# Redesigning an antibody against SSC5D

A glutamate on a strand, with isoleucines nearby, stands out at this site on the target, the soluble scavenger receptor cysteine-rich domain-containing protein SSC5D from Clupeocephala.

Target sequence: GKEWCLFWTRIWTLNIRLVNGISTCSGRVEVFRDGQWGTVFDDGWDLTDAAVVCREMGCGDAIEAIGGAYFGQGAGQIFMGSVNCLGNETILSACESRRKGMYDHSKDAGVICDRK

Starting antibody Fv: VH: EVQLQQSGPELVQPGASVKISCKTSGYPFDLLRIHWVKQSHGKSLEWIGGIRIYLDEISYKQSFKDKATLTVDKSSSTAYMELNSLTSEDSAVYYCATGNLAYWGQGTLVTVSA VL: DILLTQSPAILSVSPGERVSFSCRASQSVRMNLHWFQQRINGSPRLLIEYASYLKSGIPSRFSGSGSGTDFTLTINSVESEDIADYYCQQGYSYPLTFGSGTKLEIK

Predicted structure:
């Protein structure tokens, strides 16, 4: 049914996670790609991008889009940078972005959502 | 959820100053952006400015730059807006808001008497 | 500053009618356009964010559409509790700006 569809969609489309936050609905945004977790660069990272993340995570509305590795530096590749969501995307990976070839995690992006 | 409680109505004389408070609860204060909005009687809403607390970053609409001063007290989770040199044009309801304007205080009526 | 022009200034409709509110921006705000309801003596209430996303707790009779410079808020069957002023607001660039509002009246 619709509930099973939403449950499986959430599991299979949750190729993102929020790490090191004050709840499961805040933290550094990490993206699963190419068999590994990586991060998002904070260039141009704004509330519109955070709104897409919070909705994808089922975490309500965005409170803040946070950068500068506020939730700590991640590891691995920086899979998304210059993220430029329109706001209507259902998942973060559908937003316009560029893959970064750099590994400087001092600018890792995070979100704060209104749900706990 | 985030809640905002504003200080009560003010009746003040021209030339005076007033300081409006906006006490927040239900979310860590340091992570909020607080916006202030003016609404004159029968008129639309006008953004005054905002503060991004974790960056200590303040923005003002140009027309309010010399009228309003935004501050915070982190220990009391309270944001403040001070309006100086009051005139009858400053009579309005003033709101604080956060969460990309999803959460609003109840408003503070400021009346500048003749 | 991005000017938001709302039309008409007043909408007067009967209960159950479909009503649409228009908002035009002086330059593109992409999808960063939001709709608010304000009842008499109340604080603004966010209805729609990012042109089309209905906020939690808002009745499904409200919907939003548009992008760039032209946006529409629609109530598909007006109820008496919908008597209010309606504002659009852009979040694309500072200063944040609001439209002049449309007053909804019930005949």
């Amino acid at each position: 049914g619709k509930e099973w569809c939403l449950f499986w969609t959430r599991i299979w489309t949750l190729n993102i996670r929020l790490v090191n936050g004050i709840s499961t609905c805040s933290g550094r945004v990490e993206v699963f790609r190419d068999g590994q977790w990586g991060t998002v660069f904070d260039d141009g990272w704004d509330l519109t991008d955070a709104a897409v993340v919070c909705r994808e995570m089922g975490c309500g509305d965005a409170i803040e889009a946070i950068g500068g590795a506020y939730f700590g530096q991640g590891a691995g590749q920086i899979f998304m940078g210059s993220v430029n969501c329109l706001g209507n995307e259902t998942i973060l990976s559908a937003c316009e972005s560029r893959r970064k070839g750099m590994y400087d995690h001092s600018k890792d992006a995070g979100v704060i959502c209104d749900r706990k | 959820e985030v809640q905002l409680q504003q200080s009560g109505p003010e009746l003040v004389q021209p030339g005076a100053s007033v300081k409006i408070s906006c006490k927040t609860s239900g979310y860590p204060f340091d992570l909020l952006r607080i916006h202030w909005v003016k609404q004159s009687h029968g008129k639309s809403l006008e953004w005054i400015g905002g503060i991004r607390i974790y960056l200590d970053e303040i923005s003002y609409k140009q027309s309010f730059k010399d009228k309003a001063t935004l501050t915070v007290d982190k220990s009391s989770s309270t944001a403040y807006m001070e309006l100086n040199s009051l005139t009858s044009e400053d009579s309005a309801v003033y709101y604080c808001a956060t969460g990309n304007l999803a959460y609003w205080g109840q408003g503070t009526l400021v009346t500048v008497s003749a | 500053d991005i000017l938001l022009t709302q039309s008409p200034a007043i909408l007067s409709v009967s209960p159950g009618e479909r009503v649409s509110f228009s908002c035009r921006a002086s330059q593109s705000v992409r999808m960063n356009l939001h709709w608010f309801q304000q009842r008499i003596n109340g604080s603004p209430r966010l209805l729609i964010e990012y042109a089309s996303y209905l906020k939690s707790g808002i009745p499904s009779r409200f919907s939003g559409s548009g992008s760039g410079t032209d946006f529409t808020l629609t109530i598909n069957s007006v109820e008496s509790e919908d008597i209010a002023d309606y504002y659009c607001q852009q979040g694309y660039s500072y200063p944040l700006t609001f439209g002049s509002g449309t007053k909804l009246e019930i005949k």

All structures and outcomes here are a model's predictions, plausible but never measured. Binder residues carry H: (heavy) or L: (light), target residues have no prefix, and numbering is sequential along each chain. Each round modifies the reference, the best design so far, and only improvements carry forward.

## H:R33P

Q: H:Arg33 lies against Leu47 and forms a salt bridge with Glu64. Is proline a gain or a loss for binding?

A: A large predicted loss. The model cannot place the variant with confidence. Proline removes the charge and may also distort the backbone.

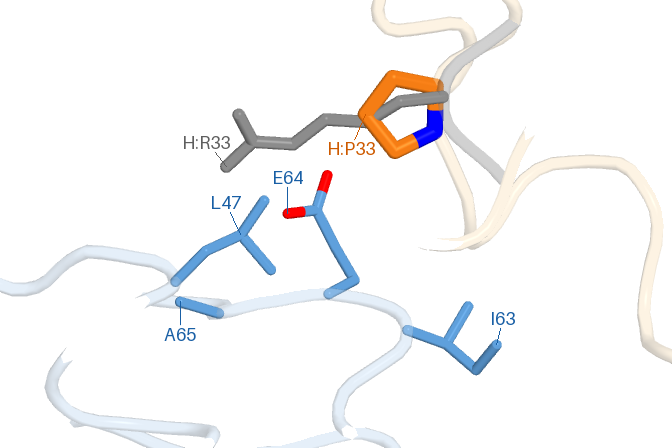
H:R33P is overlaid on the reference pose near Leu47 and Glu64, with the old side chain gray, the new orange and target residues blue. These views use one predicted model apiece and draw its polar contacts as dashes; some don't hold up in repeat predictions, and the text doesn't count them.

## L:E49Q

Q: Framework residue L:Glu49 pairs with Arg55 but sits near the negative Asp61. Does glutamine make a better or a worse binder?

A: A better one, as modelled, and the new reference. Glutamine gives up the salt bridge and only grazes Asp61. In this setting, relieving repulsion seems to outweigh the lost pair.

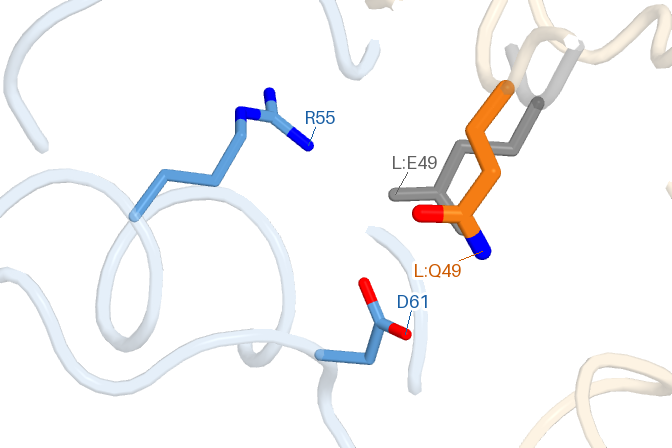
L:E49Q is shown with Arg55 and Asp61.

## L:M31A

Q: L:Met31, in CDR-L1, rests on Leu86 and Asn88. What does alanine do to the strength of the complex?

A: It is predicted to strengthen it, and is kept. Alanine touches Gly87 and Asn88 and makes a backbone-to-backbone hydrogen bond with Leu86. Its small size probably lets the loops approach.

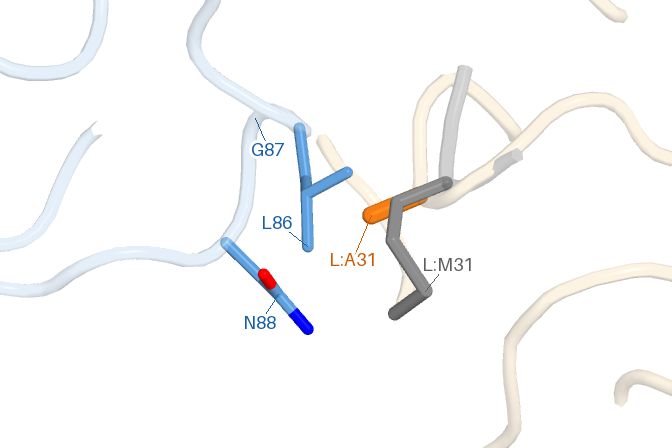
L:M31A is shown with Leu86, Gly87 and Asn88.

## L:R30W

Q: L:Arg30 hydrogen-bonds to Asn84 and touches Leu86. If the reference acquires tryptophan here, which way does binding move?

A: Downward, the model predicts. Tryptophan keeps the Leu86 contact but loses the hydrogen bond, which bulk apparently cannot replace.

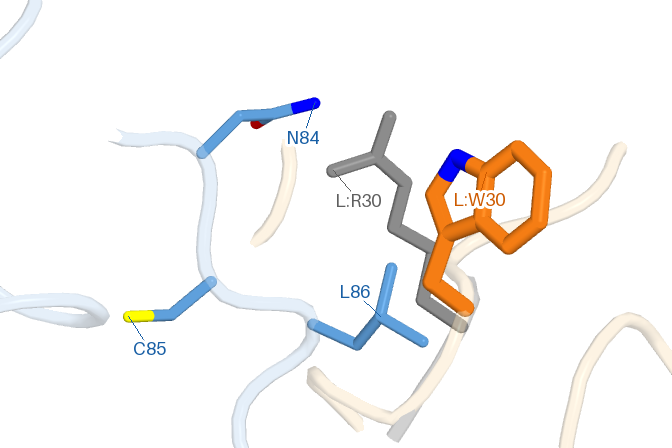
L:R30W is shown with Asn84 and Leu86.

## L:A31N

Q: L:Ala31 fits against Leu86, Gly87 and Asn88. Would you call asparagine a gain or a loss?

A: A large computed loss. This position retains only its Asn88 contact, and some heavy-chain packing slips. As with methionine, the larger side chain seems to prevent a close fit.

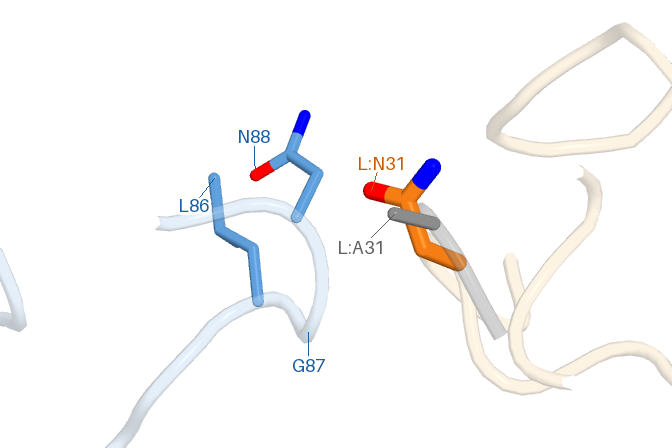
L:A31N is shown with Leu86, Gly87 and Asn88.

## H:R52L

Q: H:Arg52, in CDR-H2, forms a salt bridge with Glu64 and hydrogen-bonds to the Ala65 backbone. Is the binder better or worse with leucine?

A: Worse, by prediction. Leucine still touches Glu64 but can make neither polar interaction, the likely cause.

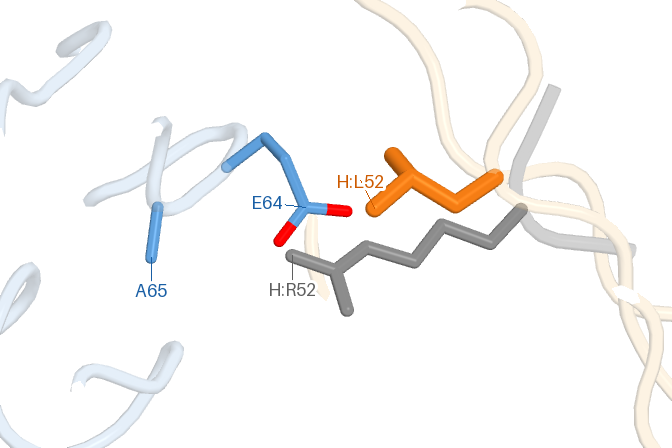
H:R52L is shown with Glu64 and Ala65.

## H:G26L

Q: H:Gly26, in CDR-H1, has no steady target contact. What does leucine do to the complex's strength?

A: Nothing notable in the model, so glycine stays. Leucine also finds no partner, and contacts shift elsewhere without net effect.

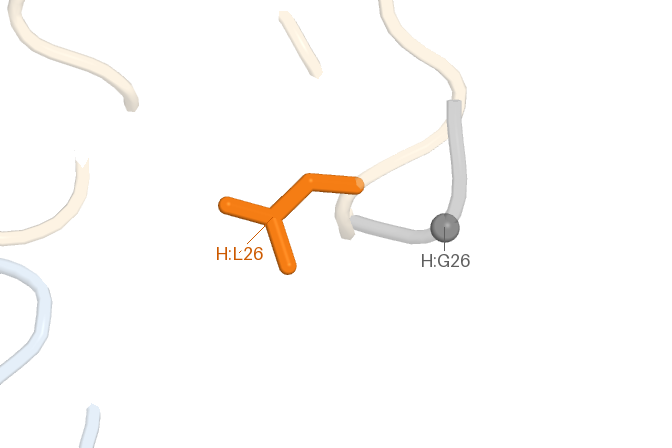
H:G26L is shown with the old binder overlaid on the new pose and no target residue nearby.

## H:R52H

Q: If histidine replaces H:Arg52, the partner of Glu64 and Ala65, where does binding go?

A: Sharply downward, as computed. Histidine hardly reaches Glu64. Shorter and mostly neutral, it is probably a poor partner for the carboxylate.

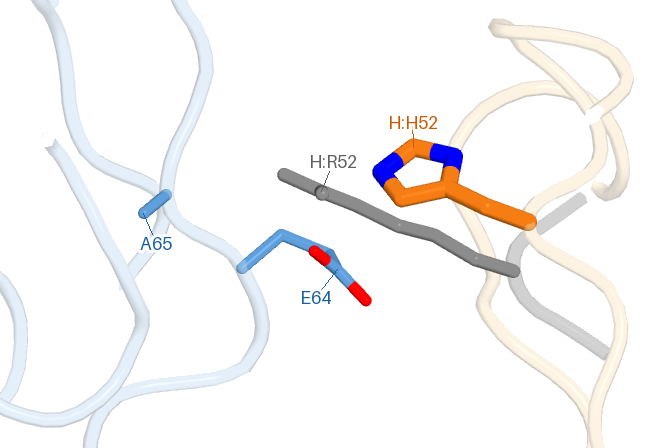
H:R52H is shown with Glu64 and Ala65.

## H:I53L + H:A102V + L:Q49E + L:Y53R

Q: H:Ile53 has no steady contact, H:Ala102 grazes Asp61, and L:Gln49 now rests on Asp61. L:Tyr53 lies against Arg55 and Asn88, bonding to the latter's backbone. Are these four substitutions together a gain or a loss?

A: A predicted gain, and all four enter the reference. H:Leu53 stays clear of the target, H:Val102 presses on Asp61, and L:Glu49 regains its Arg55 salt bridge, again near Asp61. L:Arg53 keeps tyrosine's contacts and adds a hydrogen bond to Thr90, despite the like charge of Arg55. Elsewhere, H:Asn100 and L:Arg30 gain bonds to the target backbone. The added bonds and packing may help, but no single substitution can take the credit.

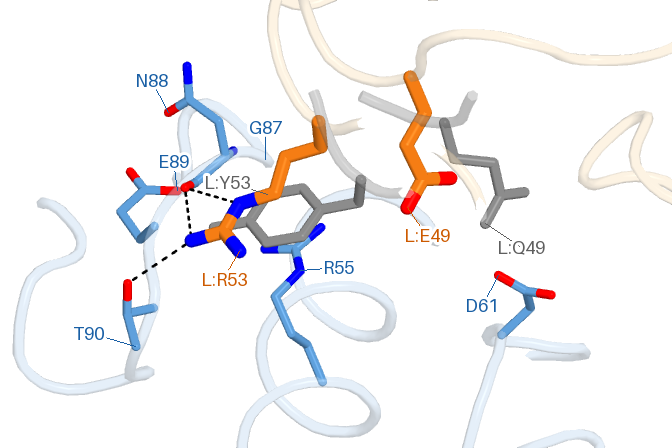
L:Y53R + L:Q49E are shown with Arg55, Asp61, Asn88 and Thr90.

## H:Y27R

Q: H:Tyr27 touches Ile63, Ile112 and Asp114 and hydrogen-bonds to the Cys113 backbone. Does arginine make a better or a worse binder?

A: A far worse one, as modelled. Arginine pairs with Asp114 but approaches the positive Arg115 and loses the isoleucine contacts. Positive charge seems ill suited to this partly hydrophobic patch.

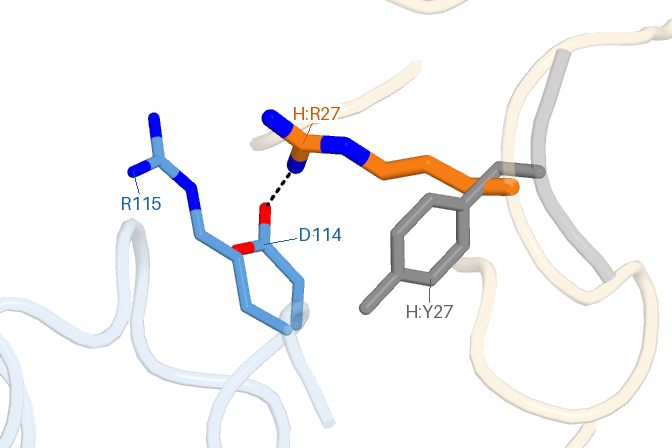
H:Y27R is shown with Asp114 and Arg115, the old binder overlaid on the new pose.

## H:G26E

Q: H:Gly26 still lacks a target partner. How does glutamate affect the strength of the complex?

A: No notable change is predicted, and glycine stays. Like leucine, glutamate appears too distant to engage the target.

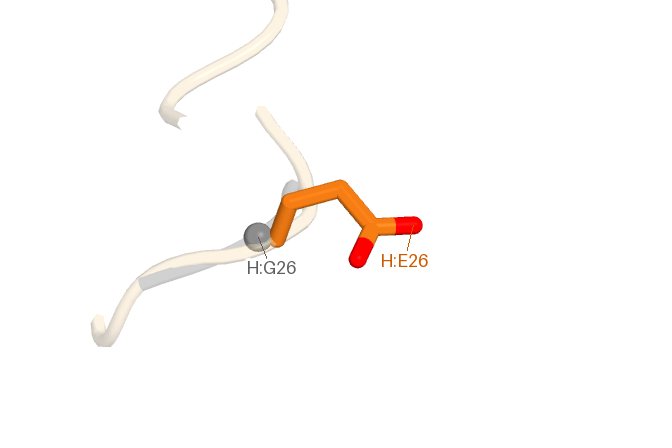
H:G26E is shown with no target residue nearby.

## H:Y54R

Q: H:Tyr54 lies across Glu64, Ile66 and Tyr70 and bonds to the Gly67 backbone. With arginine here, which way would binding move?

A: Downward, by prediction. Arginine touches and hydrogen-bonds to Tyr70 alone. The broad ring probably covers this surface better.

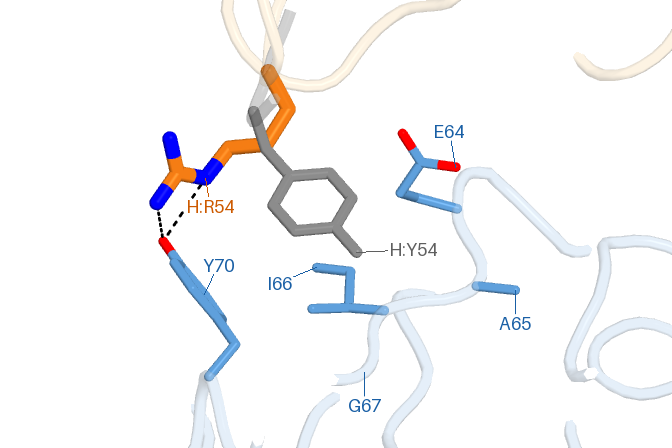
H:Y54R is shown with Glu64, Ile66, Gly67 and Tyr70.

## L:S52D

Q: L:Ser52, in CDR-L2, just brushes Asn88. Is aspartate a gain or a loss?

A: A wash in the model, so serine stays. Aspartate packs against Asn88 and hydrogen-bonds to it, perhaps only repaying the cost of shedding water.

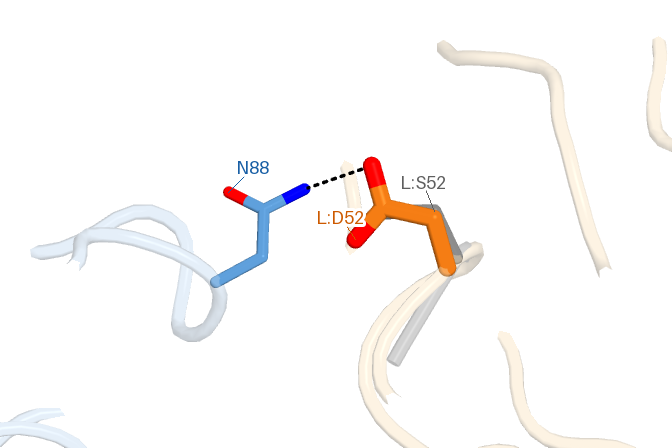
L:S52D is shown with Asn88.

## H:L53I + H:I58T + H:V102H + L:A51I

Q: H:Val102 rests on Asp61, while H:Leu53, H:Ile58 and L:Ala51 have no lasting target contact. Do these substitutions make the binder better or worse?

A: Worse, as computed. Histidine still touches Asp61 and the other three remain unengaged. H:Asn100 trades its bond to the Ala62 backbone for contact with Leu47. The contacts identify no single culprit.

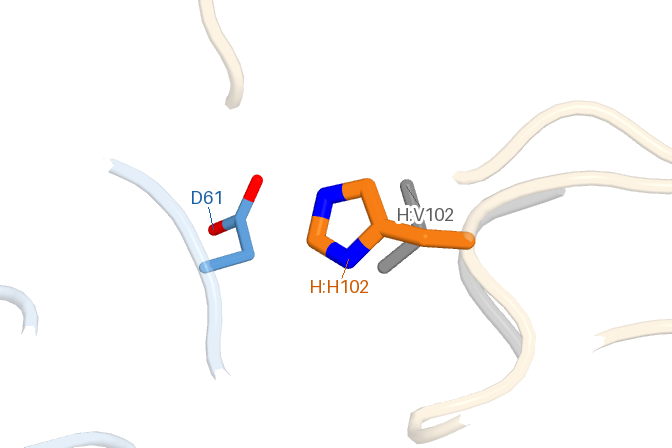
H:V102H is shown with Asp61.

## L:E49Q

Q: The restored L:Glu49 pairs with Arg55 beside Asp61. What does glutamine do to the complex now?

A: Nothing notable is predicted, so glutamate stays. Glutamine exchanges the salt bridge for a hydrogen bond to Asp61. Its earlier benefit apparently depends on the surrounding residues.

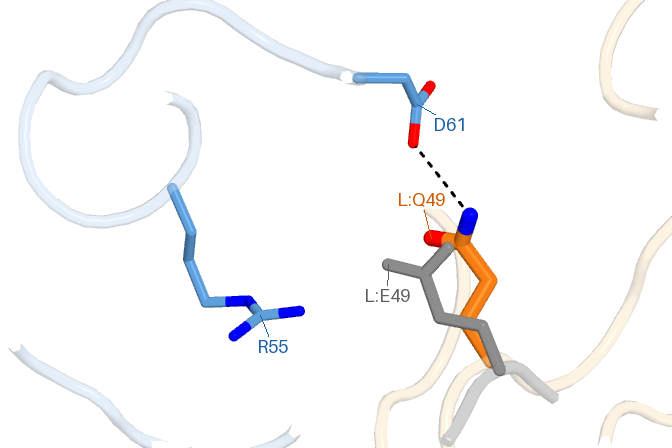
L:E49Q is shown with Arg55 and Asp61.

## H:R52S

Q: H:Arg52 holds Glu64 and the Ala65 backbone. If the reference takes serine instead, where does binding head?

A: Steeply downward, the model predicts. Serine hydrogen-bonds to Glu64, but the salt bridge and Ala65 bond vanish. All three replacements suggest that this position needs arginine's charge and reach.

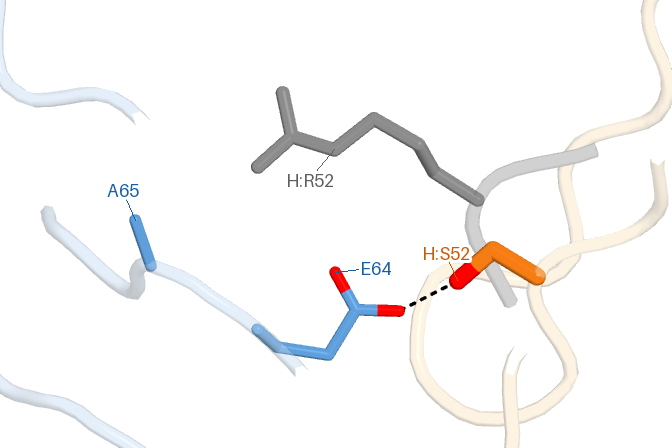
H:R52S is shown with Glu64 and Ala65.

## H:Y27M

Q: H:Tyr27 contacts Ile63, Ile112, Cys113 and Asp114. Is methionine a gain or a loss?

A: Neither, as modelled, and tyrosine stays. Methionine touches only Asp114, so the contacts do not explain the tolerance. Arginine's penalty may owe more to its charge than to the missing ring.

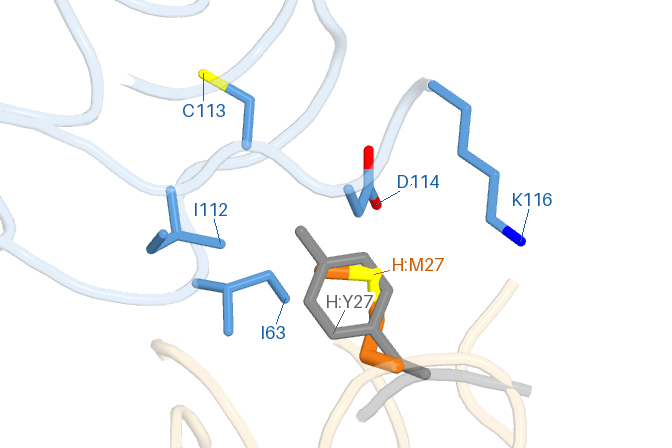
H:Y27M is shown with Ile63, Ile112, Cys113 and Asp114.

## L:R53K

Q: L:Arg53 lies against Arg55 and Asn88, bonding to Thr90 and the Asn88 backbone. Does lysine make a better or a worse binder?

A: A comparable one, by prediction, so arginine stays. Lysine keeps everything but the Thr90 bond, while L:Tyr50 gains one to Thr48. The Thr90 bond thus seems dispensable or replaceable.

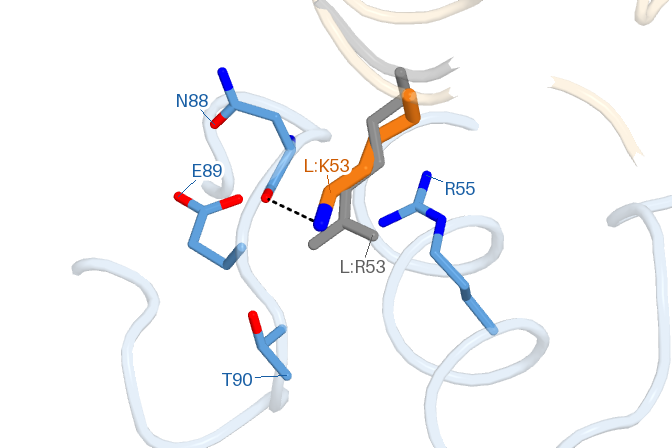
L:R53K is shown with Arg55, Asn88 and Thr90.

## H:I53L + H:A102V + L:M31A + L:Y53R, the final design

The best design carries these four net substitutions. It is predicted to bind far better than the start, with a confidently modelled interface.

Final sequence: VH: EVQLQQSGPELVQPGASVKISCKTSGYPFDLLRIHWVKQSHGKSLEWIGGIRLYLDEISYKQSFKDKATLTVDKSSSTAYMELNSLTSEDSAVYYCATGNLVYWGQGTLVTVSA VL: DILLTQSPAILSVSPGERVSFSCRASQSVRANLHWFQQRINGSPRLLIEYASRLKSGIPSRFSGSGSGTDFTLTINSVESEDIADYYCQQGYSYPLTFGSGTKLEIK

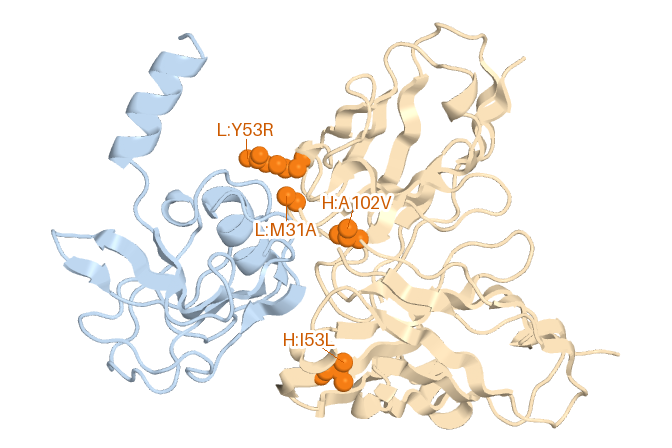
The whole complex shows the target in pale blue and the binder in pale orange, with changed side chains as orange spheres.

On the heavy chain, the predictions favor H:Arg33 and H:Arg52 around Glu64, although only proline is tested against H:Arg33. They also favor the ring of H:Tyr54 over Ile66 and Tyr70, and an uncharged tyrosine or methionine at H:27.

On the light chain, they favor a small L:Ala31 beside Leu86 and a hydrogen-bonding L:Arg30 at Asn84. Arginine and lysine serve alike at L:53, and the choice at L:49 depends on context. H:Leu53, H:Val102 and L:Arg53 are supported only as part of a group.

The predictions argue against shortening H:Arg52, enlarging L:Ala31, proline at H:33, tryptophan at L:30, and arginine at H:27 or H:54. The changes tried at H:26 and L:52 offer no expected benefit.